Q: The target is a bacterial CBS domain-containing protein, and the binder is a nanobody, with both chains numbered sequentially from their first residue.
Target sequence: MYSRVEDILKEKGNQIWSVSPDDTLLTTLLKLAEKNVGALLVMDGERIAGIVSERDIVREIALHRACVLDAPIKAFMTEDVITVNSQTTVDECMQLMTRAHIRHLPVVEGGKLVGIISIGDVVKKVIEGQASMIDDLEGYITGDKFGR
Starting binder sequence: EVQLVESGGGLVEAGGSLRLSCVASGLISELKTMAWFRQVPGQEREFVSHIFSNIGLPYYADSVKGRFTISRDNAKNAMYLQMNELKPDDTAVYYCAAKKEKSYGELEPEEADFWGQGTQVTVSS

Computed backbone of the complex, before any changes:
């Protein structure tokens, strides 16, 4: 049985780190480093304006061959955000991330932002589920768990 | 400013098929999700399916999964619902809906920003 987003949030916690669209690249880099996260939500009030990731920043700097620390973060963010809810399965999250080429999914319940999950969080849960399934199958094959 | 017009409803025998269409017009550049809902008189609107504007991972309610297929034609600003293996329980008014955000999973009717006027689907036994 596959886990759900709620299971990830239960382990990871519901902390959400964000910046505003007009915050600078410098402010954003400092927050990424301080919070030790790979991405931040870009919030305009209660609205999700976008997501900015370390990967997006590196890509933009490389493409433009420039690093303008005073540039507003809205110039680096991804605006086309996909959200999921607590009931979305881990497998569905992996499919979304793969097909949409994204690494982070904000979690929204009843119109309210309640968390964010990463591809690392999703992969961890998939690996844990596969390891548990293998252990159960080995017990069944040997007869130790089911008797004779 | 945004208009959604459904078509393709009708009467069909159980086990049969119908294809619904929804054409969007007006200020459609902001529409990120299109969806189908259905309503039986005296009941609340029920989510059926949704599709995003630019990725091919649609979402289906459990009651229609495997029988219904949602698709989109961006050139025509149209969304389709292919309904196969229809059951009498599928009888309802089917509504096209649209939303300015991409939210994956079952949608509540209150999340929709725009609605069509509906098309009747009747499945006889």
């Amino acid at each position: 049985m596959y886990s759900r987003v709620e299971d990830i949030l239960k382990e990871k916690g519901n902390q959400i780190w964000s910046v505003s669209p007009d915050d600078t690249l410098l402010t954003t880099l400092l927050k990424l480093a301080e919070k030790n996260v790979g991405a931040l939500l870009v919030m305009d009030g209660e609205r999700i304006a976008g997501i900015v990731s370390e990967r997006d920043i590196v890509r933009e700097i490389a493409l433009h061959r420039a690093c303008v620390l005073d540039a507003p973060i809205k110039a680096f963010m991804t605006e086309d955000v996909i959200t999921v809810n607590s009931q979305t399965t881990v497998d569905e999250c992996m499919q979304l991330m793969t097909r949409a080429h994204i690494r982070h999914l904000p979690v929204v319940e009843g119109g309210k932002l309640v968390g964010i999950i990463s591809i690392g969080d999703v992969v961890k849960k998939v690996i844990e589920g596969q390891a548990s399934m293998i252990d159960d199958l080995e017990g069944y094959i040997t007869g130790d768990k089911f008797g004779r | 400013e945004v208009q959604l017009v459904e078509s393709g409803g009708g009467l069909v025998e159980a086990g049969g098929s119908l294809r619904l269409s929804c054409v969007a017009s007006g200020l459609i550049s902001e529409l990120k999700t299109m969806a189908w809902f259905r309503q039986v008189p005296g009941q609340e609107r029920e989510f059926v399916s949704h599709i995003f504007s630019n990725i091919g991972l649609p979402y289906y309610a459990d009651s229609v999964k495997g029988r219904f297929t949602i698709s989109r034609d961006n050139a025509k600003n149209a969304m389709y619902l292919q309904m196969n293996e229809l059951k009498p329980d599928d009888t309802a008014v089917y509504y096209c809906a649209a939303k300015k955000e991409k939210s994956y999973g079952e949608l509540e009717p209150e999340e929709a920003d725009f609605w069509g006027q509906g098309t009747q689907v009747t499945v006889s036994s």
Everything said here about structure and binding comes from computer prediction, not from measurement. The first mutant combines three changes: G56H and L57V in CDR2, and Y104I in CDR3. In the start, G56 makes a backbone H-bond to the target's R99, and L57 rests against the target's L96 and R99. Y104 pairs backbone to backbone with the target's T83 and lies against its T88, E92 and L96. How does the mutant fare?

A: It is predicted to be strongly harmful, so the start remains the running best. The model no longer settles on a way of docking, which leaves no new contacts to read. One likely factor is that isoleucine lacks tyrosine's aromatic ring, but the three changes come together and none can be blamed alone.

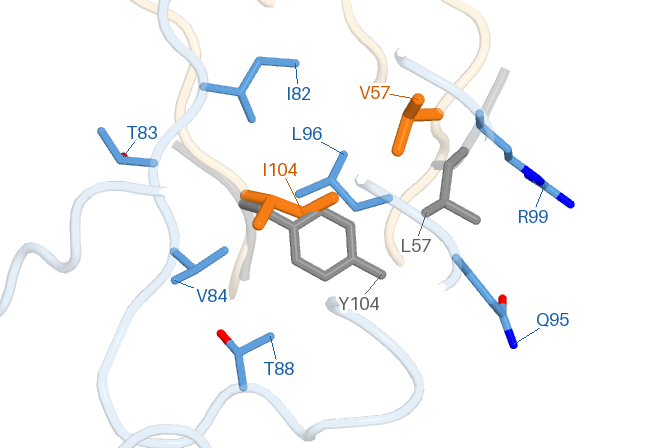
Close-up of Y104I and L57V with the target's I82, T83, V84, T88, Q95, L96 and R99; old side chains are gray, new ones orange and target residues blue. Throughout, dashed lines are the polar contacts of just the one model drawn; the discussion ignores those that don't recur across predictions.

Q: Go back to the start and make L57I with Y104F. L57 sits against the target's L96 and R99; Y104 has its backbone pairing with T83 and its ring against T88, E92 and L96.

A: This mutant is predicted to be helpful and becomes the running best. I57 keeps the contacts with L96 and R99. F104 keeps the T83 pairing and the three side-chain neighbors, and adds the target's V84. There are losses too: I55 no longer rests on A100, and G56 gives up its backbone H-bond to R99. Phenylalanine probably suits this partly oily surface because it keeps the aromatic ring without the polar hydroxyl, though the pair of changes can't be separated.

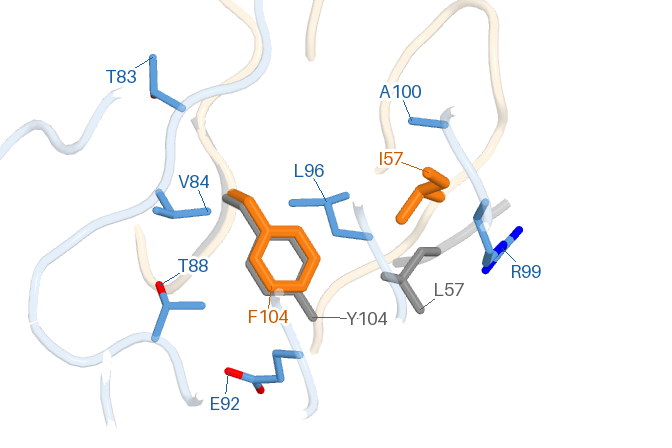
Close-up of Y104F and L57I with the target's T83, V84, T88, E92, L96, R99 and A100.

Q: Now a single change on the running best, S103H in CDR3. S103 makes only slight contact with the target's T83.

A: It is predicted to be helpful, and H103 is carried forward. The histidine H-bonds to T83 and lies against T83, V84 and N85, all in one target loop. A larger side chain that is still polar likely gives this position a reach that serine lacks.

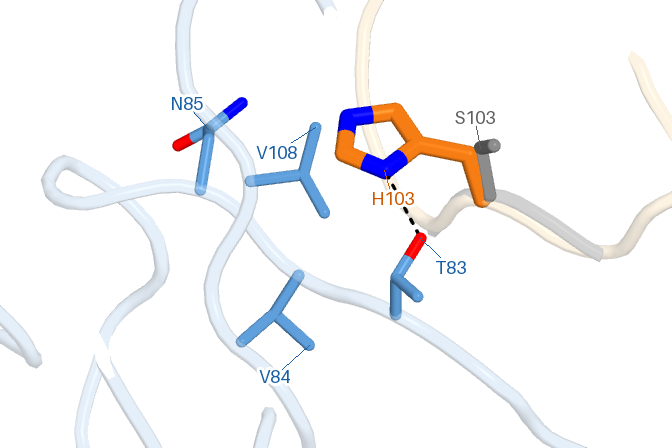
Close-up of S103H with the target's T83, V84, N85 and V108.

Q: The next mutant carries I55R, K102R and F104Y. I55, in CDR2, lightly touches the target's I82, R99 and A100. K102, in CDR3, forms a salt bridge with D80, sits on I82 and H-bonds to T83 through its backbone. F104 pairs with T83 and lies against T88, E92 and L96.

A: The mutant is predicted to be strongly harmful, and the running best stands. No dependable docking is predicted, so the new side chains have no contacts to report. R55 puts a positive charge where the old residue sat near the target's own R99, which may repel it. Y104 is present in the start, which does dock in the model, so tyrosine there seems unlikely to be the whole cause.

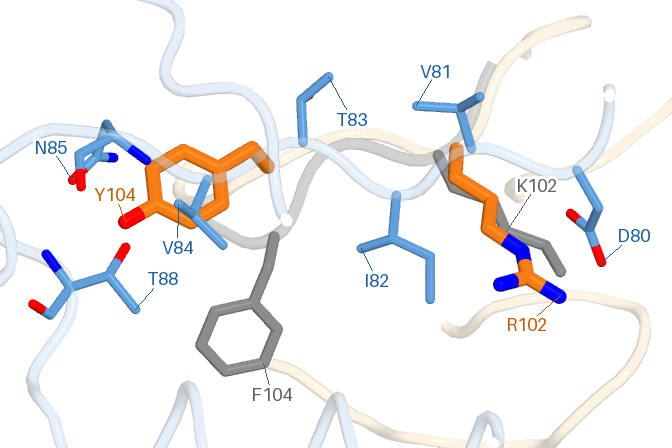
Close-up of F104Y and K102R, laid onto the earlier design's pose, with the target's D80, V81, I82, T83, V84, N85 and T88.

Q: Take F104L by itself. F104 has the same contacts as before: backbone pairing with T83, and side-chain contact with T88, E92 and L96.

A: Alone, this change is predicted to be harmful, though not drastically so, and F104 stays. L104 keeps the backbone pairing with T83, but its side chain now reaches only L96. Leucine is smaller and has no ring, so it probably covers less of the target's helix.

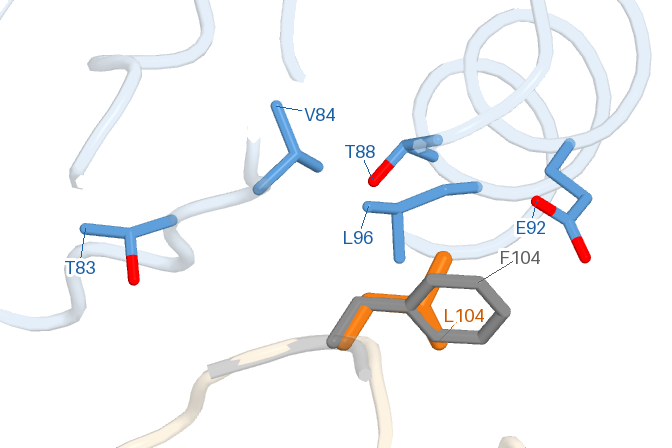
Close-up of F104L with the target's T83, V84, T88, E92 and L96.

Q: Next come F52Y, I55M and K102R together. F52, in CDR2, lies against the target's I82. I55 has its light contacts with I82, R99 and A100, and K102 holds D80, I82 and T83.

A: Together they are predicted to be strongly harmful, so nothing is carried forward. The model finds no settled arrangement with the target. Each swap is mild: aromatic for aromatic, oily for oily, positive for positive. The contacts therefore don't reveal which one matters, or whether only the combination does.

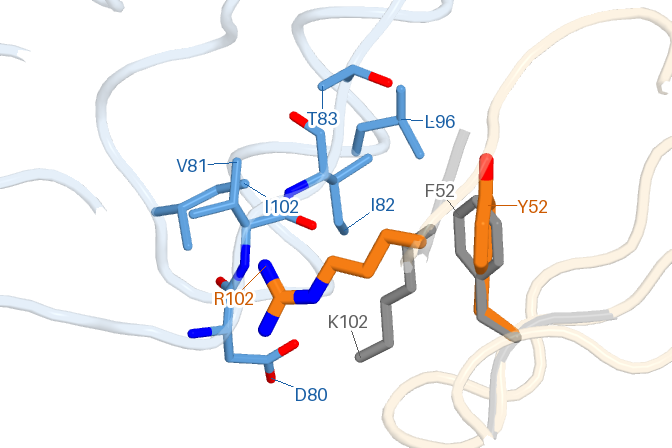
Close-up of K102R and F52Y, laid onto the earlier design's pose, with the target's D80, V81, I82, T83, L96 and I102.

Q: What about K102Q as the only change? K102 forms the salt bridge with the target's D80, sits on I82, and H-bonds to T83 through its backbone.

A: This single change is predicted to be strongly harmful, and K102 stays. The predicted complex loses its definition altogether. Glutamine is polar but uncharged, so it can't form a salt bridge with D80, which is the likeliest reason. Here the effect belongs to position 102 alone.

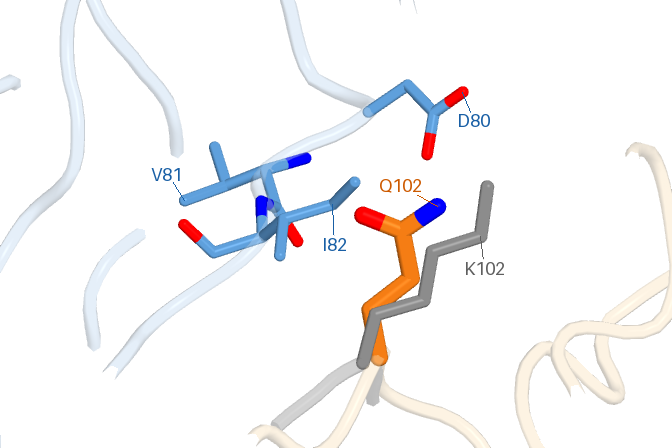
Close-up of K102Q, laid onto the earlier design's pose, with the target's D80, V81 and I82.

Q: Now I55E, K102T and H103T. I55 touches I82, R99 and A100 lightly, and K102 has its D80, I82 and T83 contacts. H103 H-bonds to T83 and lies against T83, V84 and N85.

A: The prediction is again strongly harmful, and the running best is unchanged. The binder has no reliable placement on the target. T102 is short and uncharged, so the salt bridge with D80 is out of reach, a plausible main cause given K102Q. The shares of E55 and T103 remain unknown.

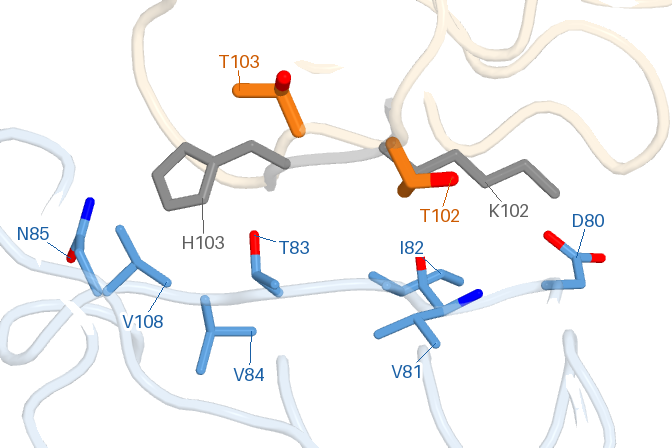
Close-up of K102T and H103T, laid onto the earlier design's pose, with the target's D80, V81, I82, T83, V84, N85 and V108.

Q: Try I55D with K102Y. I55 again has only light contact with I82, R99 and A100, while K102 is bonded to D80 and T83 and rests on I82.

A: This pair is predicted to be strongly harmful and is dropped. The model gives no trustworthy interface. Tyrosine is large enough to make contacts, but it lacks lysine's positive charge to answer D80, which probably counts against it. D55 may also contribute.

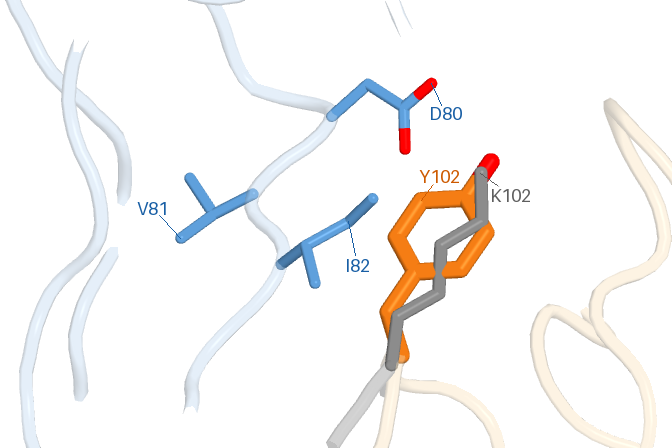
Close-up of K102Y, laid onto the earlier design's pose, with the target's D80, V81 and I82.

Q: Another triple: F52R, I55P and K102R. F52 lies on I82, I55 grazes I82, R99 and A100, and K102 makes the D80 salt bridge, the I82 contact and the T83 backbone H-bonds.

A: It is predicted to be strongly harmful, leaving the running best in place. Docking is again unresolved. R52 swaps an oily ring for a charged chain where the neighbor is the target's oily I82, likely a poor exchange, but the other two changes blur the picture.

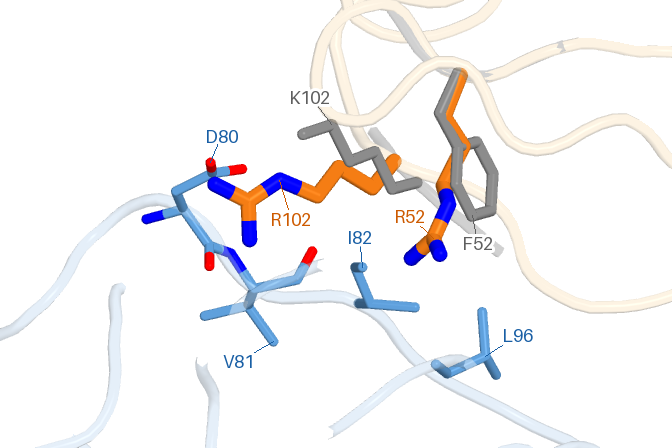
Close-up of K102R and F52R, laid onto the earlier design's pose, with the target's D80, V81, I82 and L96.

Q: This mutant has I55T, I57K and F104Y. I55 makes its light contacts with I82, R99 and A100, I57 rests on L96 and R99, and F104 pairs with T83 and covers T88, E92 and L96.

A: Strongly harmful is the prediction, and all three changes are discarded. The model can't place the binder with any certainty. K57 brings a positive charge to a spot beside the oily L96 and the positive R99, a likely mismatch, though not one isolated here.

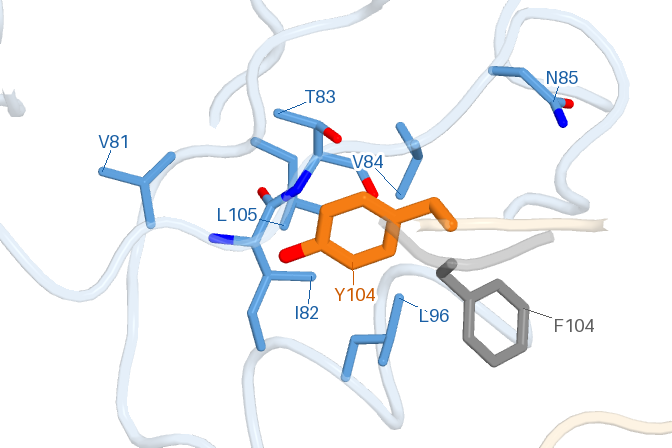
Close-up of F104Y, laid onto the earlier design's pose, with the target's V81, I82, T83, V84, N85, L96 and L105.

Q: Consider F52Y, H103F and G105D. F52 lies against I82. H103 H-bonds to T83 and touches T83, V84 and N85. G105, in CDR3, just reaches N85.

A: The mutant is predicted to be strongly harmful, so H103 and its neighbors stay as they are. No stable binding mode emerges. F103 keeps an aromatic ring but loses histidine's polar groups, so the side-chain H-bond to T83 is no longer possible. That may matter, but Y52 and D105 could be just as important.

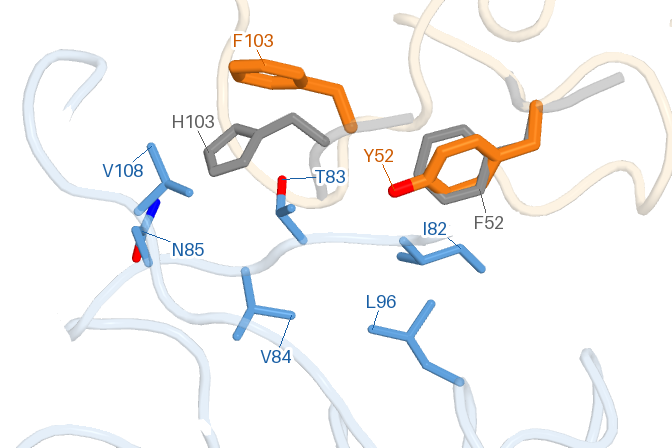
Close-up of H103F and F52Y, laid onto the earlier design's pose, with the target's I82, T83, V84, N85, L96 and V108.

Q: Next, P58N, F104I and G105H. P58, in CDR2, comes near the target's R99, and G105 near N85, both only slightly. F104 has its T83 pairing and its contacts with T88, E92 and L96.

A: These changes are predicted to be strongly harmful as a set and are not kept. The interface can't be pinned down in the model. I104 again gives up the aromatic ring, a probable loss in light of F104L, but N58 and H105 are untested on their own.

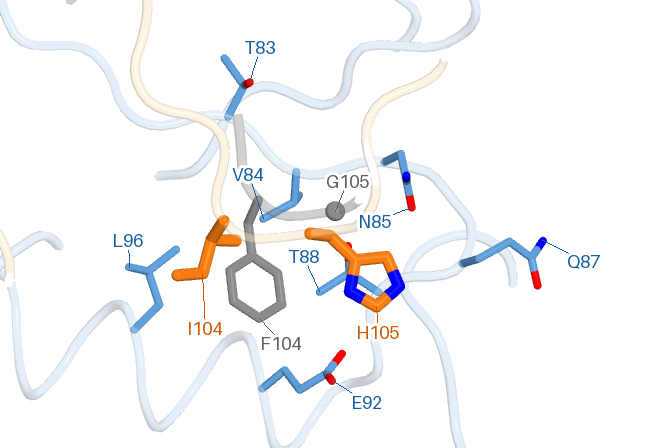
Close-up of F104I and G105H with the target's T83, V84, N85, Q87, T88, E92 and L96.

Q: Now E106P alone, in CDR3. E106 has no lasting contact with the target.

A: It is predicted to be helpful, and P106 joins the running best. The new residue only grazes the target's N85. That is too little to explain the gain, so the reason stays open.

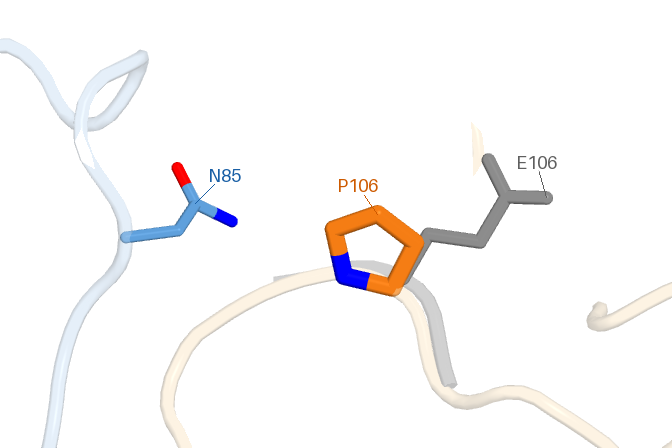
Close-up of E106P with the target's N85.

Q: On this running best, I55 rests on the target's A100 and G105 slightly touches N85. The mutant has I55V and G105D.

A: It is predicted to be strongly harmful, and both old residues stay. The model loses its grip on how the two proteins meet. Valine is only a little smaller than isoleucine, while D105 adds a negative charge where there was no side chain. The charge may be the greater disturbance, but the pair doesn't settle it.

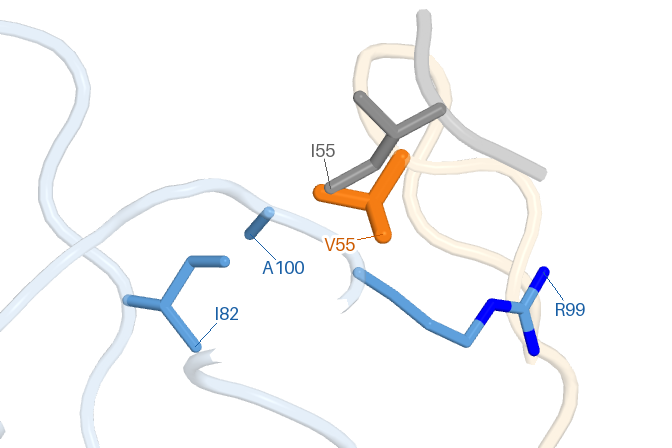
Close-up of I55V, laid onto the earlier design's pose, with the target's I82, R99 and A100.

Q: What of F52R with Y59F? F52 lies on I82; Y59, also in CDR2, has no lasting contact with the target.

A: Together they are predicted to be strongly harmful, and neither is kept. There is no clear docked structure to examine. Since F52 is the one touching the target, placing a charged arginine by the oily I82 is the likelier problem, though Y59F can't be cleared.

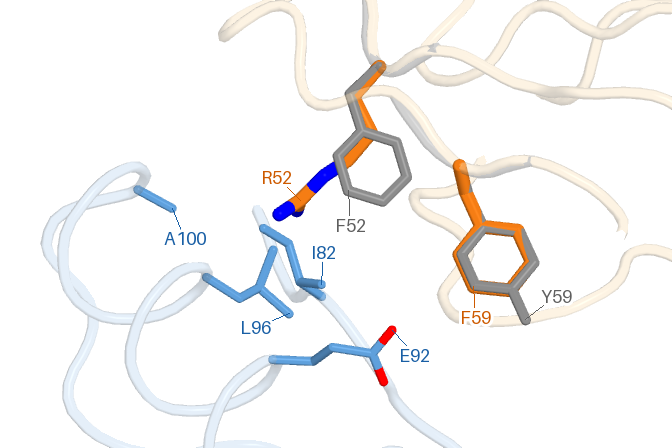
Close-up of F52R and Y59F, laid onto the earlier design's pose, with the target's I82, E92, L96 and A100.

Q: Three changes further along CDR3: E108D, E110S and E111S. None of the old residues has a lasting contact with the target.

A: The mutant is predicted to be helpful and becomes the running best. D108, S110 and S111 make no lasting contact either, so the interface doesn't explain the gain. The loop does shed two negative charges, but whether that is the cause is unknown.

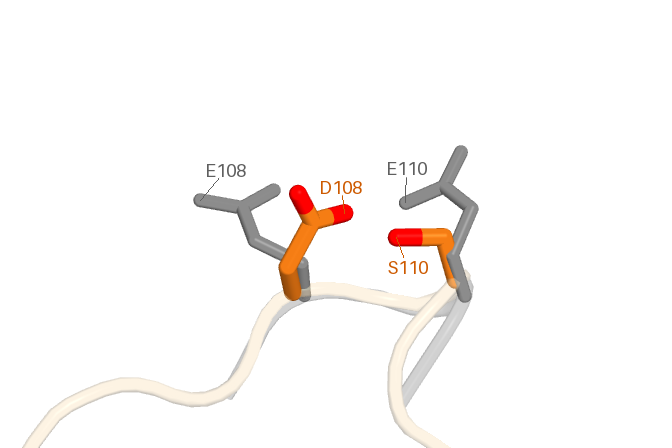
Close-up of E108D and E110S, with no target residue near enough to be drawn.

Q: On that background, take I55V, I57E and F104L. I55 rests on A100, I57 on L96 and R99, and F104 pairs with T83 while covering T88, E92 and L96.

A: It is predicted to be strongly harmful, and the running best holds. This time the contacts can be read. V55 has no lasting contact, and E57 keeps R99 but loses L96. L104 still pairs with T83 and touches V84, E92 and L96, but not T88. H103 gains a side-chain H-bond to the backbone of T83, which evidently doesn't compensate. Losing oily contact at several points is the likely reason, with no way to divide the blame.

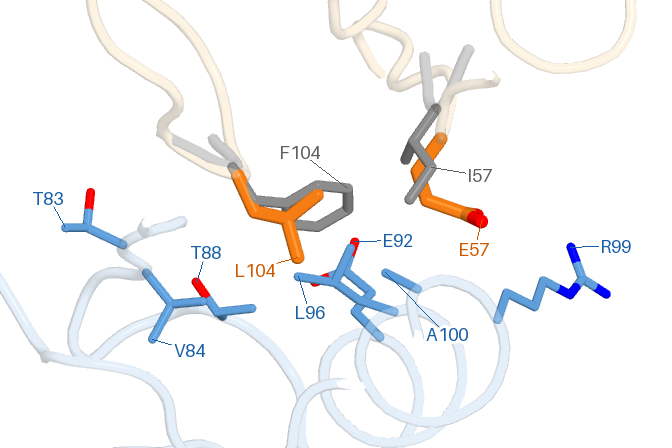
Close-up of F104L and I57E with the target's T83, V84, T88, E92, L96, R99 and A100.

Q: Which design stands as the overall best?

A: It is the one carrying L57I, S103H, Y104F, E106P, E108D, E110S and E111S, and it is predicted to be far better than the start.
Final binder sequence: EVQLVESGGGLVEAGGSLRLSCVASGLISELKTMAWFRQVPGQEREFVSHIFSNIGIPYYADSVKGRFTISRDNAKNAMYLQMNELKPDDTAVYYCAAKKEKHFGPLDPSSADFWGQGTQVTVSS

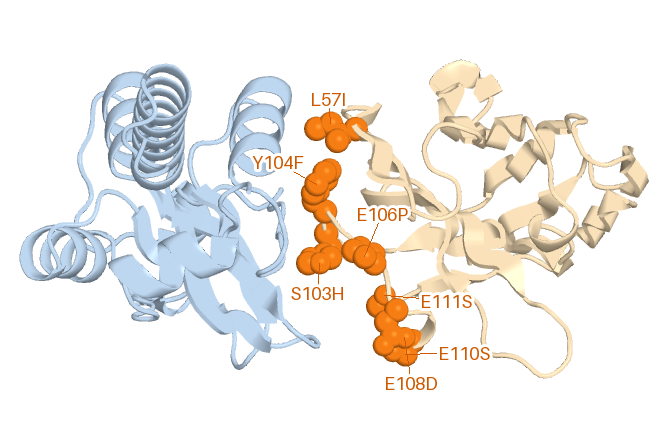
The whole final complex, with the target pale blue, the binder pale orange, and side chains that differ from the start shown as orange spheres.

Q: So what does this target want from a binder?

A: The predictions favor a positive charge at 102 above all, specifically lysine, facing the target's D80. K102Q fails alone, and every other replacement fails in company. Arginine is among them, so charge by itself may not be enough.

At 104 they favor a large aromatic side chain against T88, E92 and L96. Phenylalanine is in the best design, tyrosine is workable in the start, and leucine is worse even alone. At 103, histidine beats serine by reaching T83, V84 and N85; threonine and phenylalanine appear only in failing combinations.

In CDR2, the predictions favor oily side chains: F52 against I82, I55 against A100, and I57 against L96 and R99. Charged replacements at all three occur only in harmful mutants, but so do some mild ones, and always alongside other changes. N54, which H-bonds to D80, is never varied, so keeping it is simply the cautious choice.

It also seems wise to leave G105 alone, since aspartate and histidine there appear only in failures. Farther along CDR3, P106 and fewer acidic residues are favored, for reasons the contacts don't show.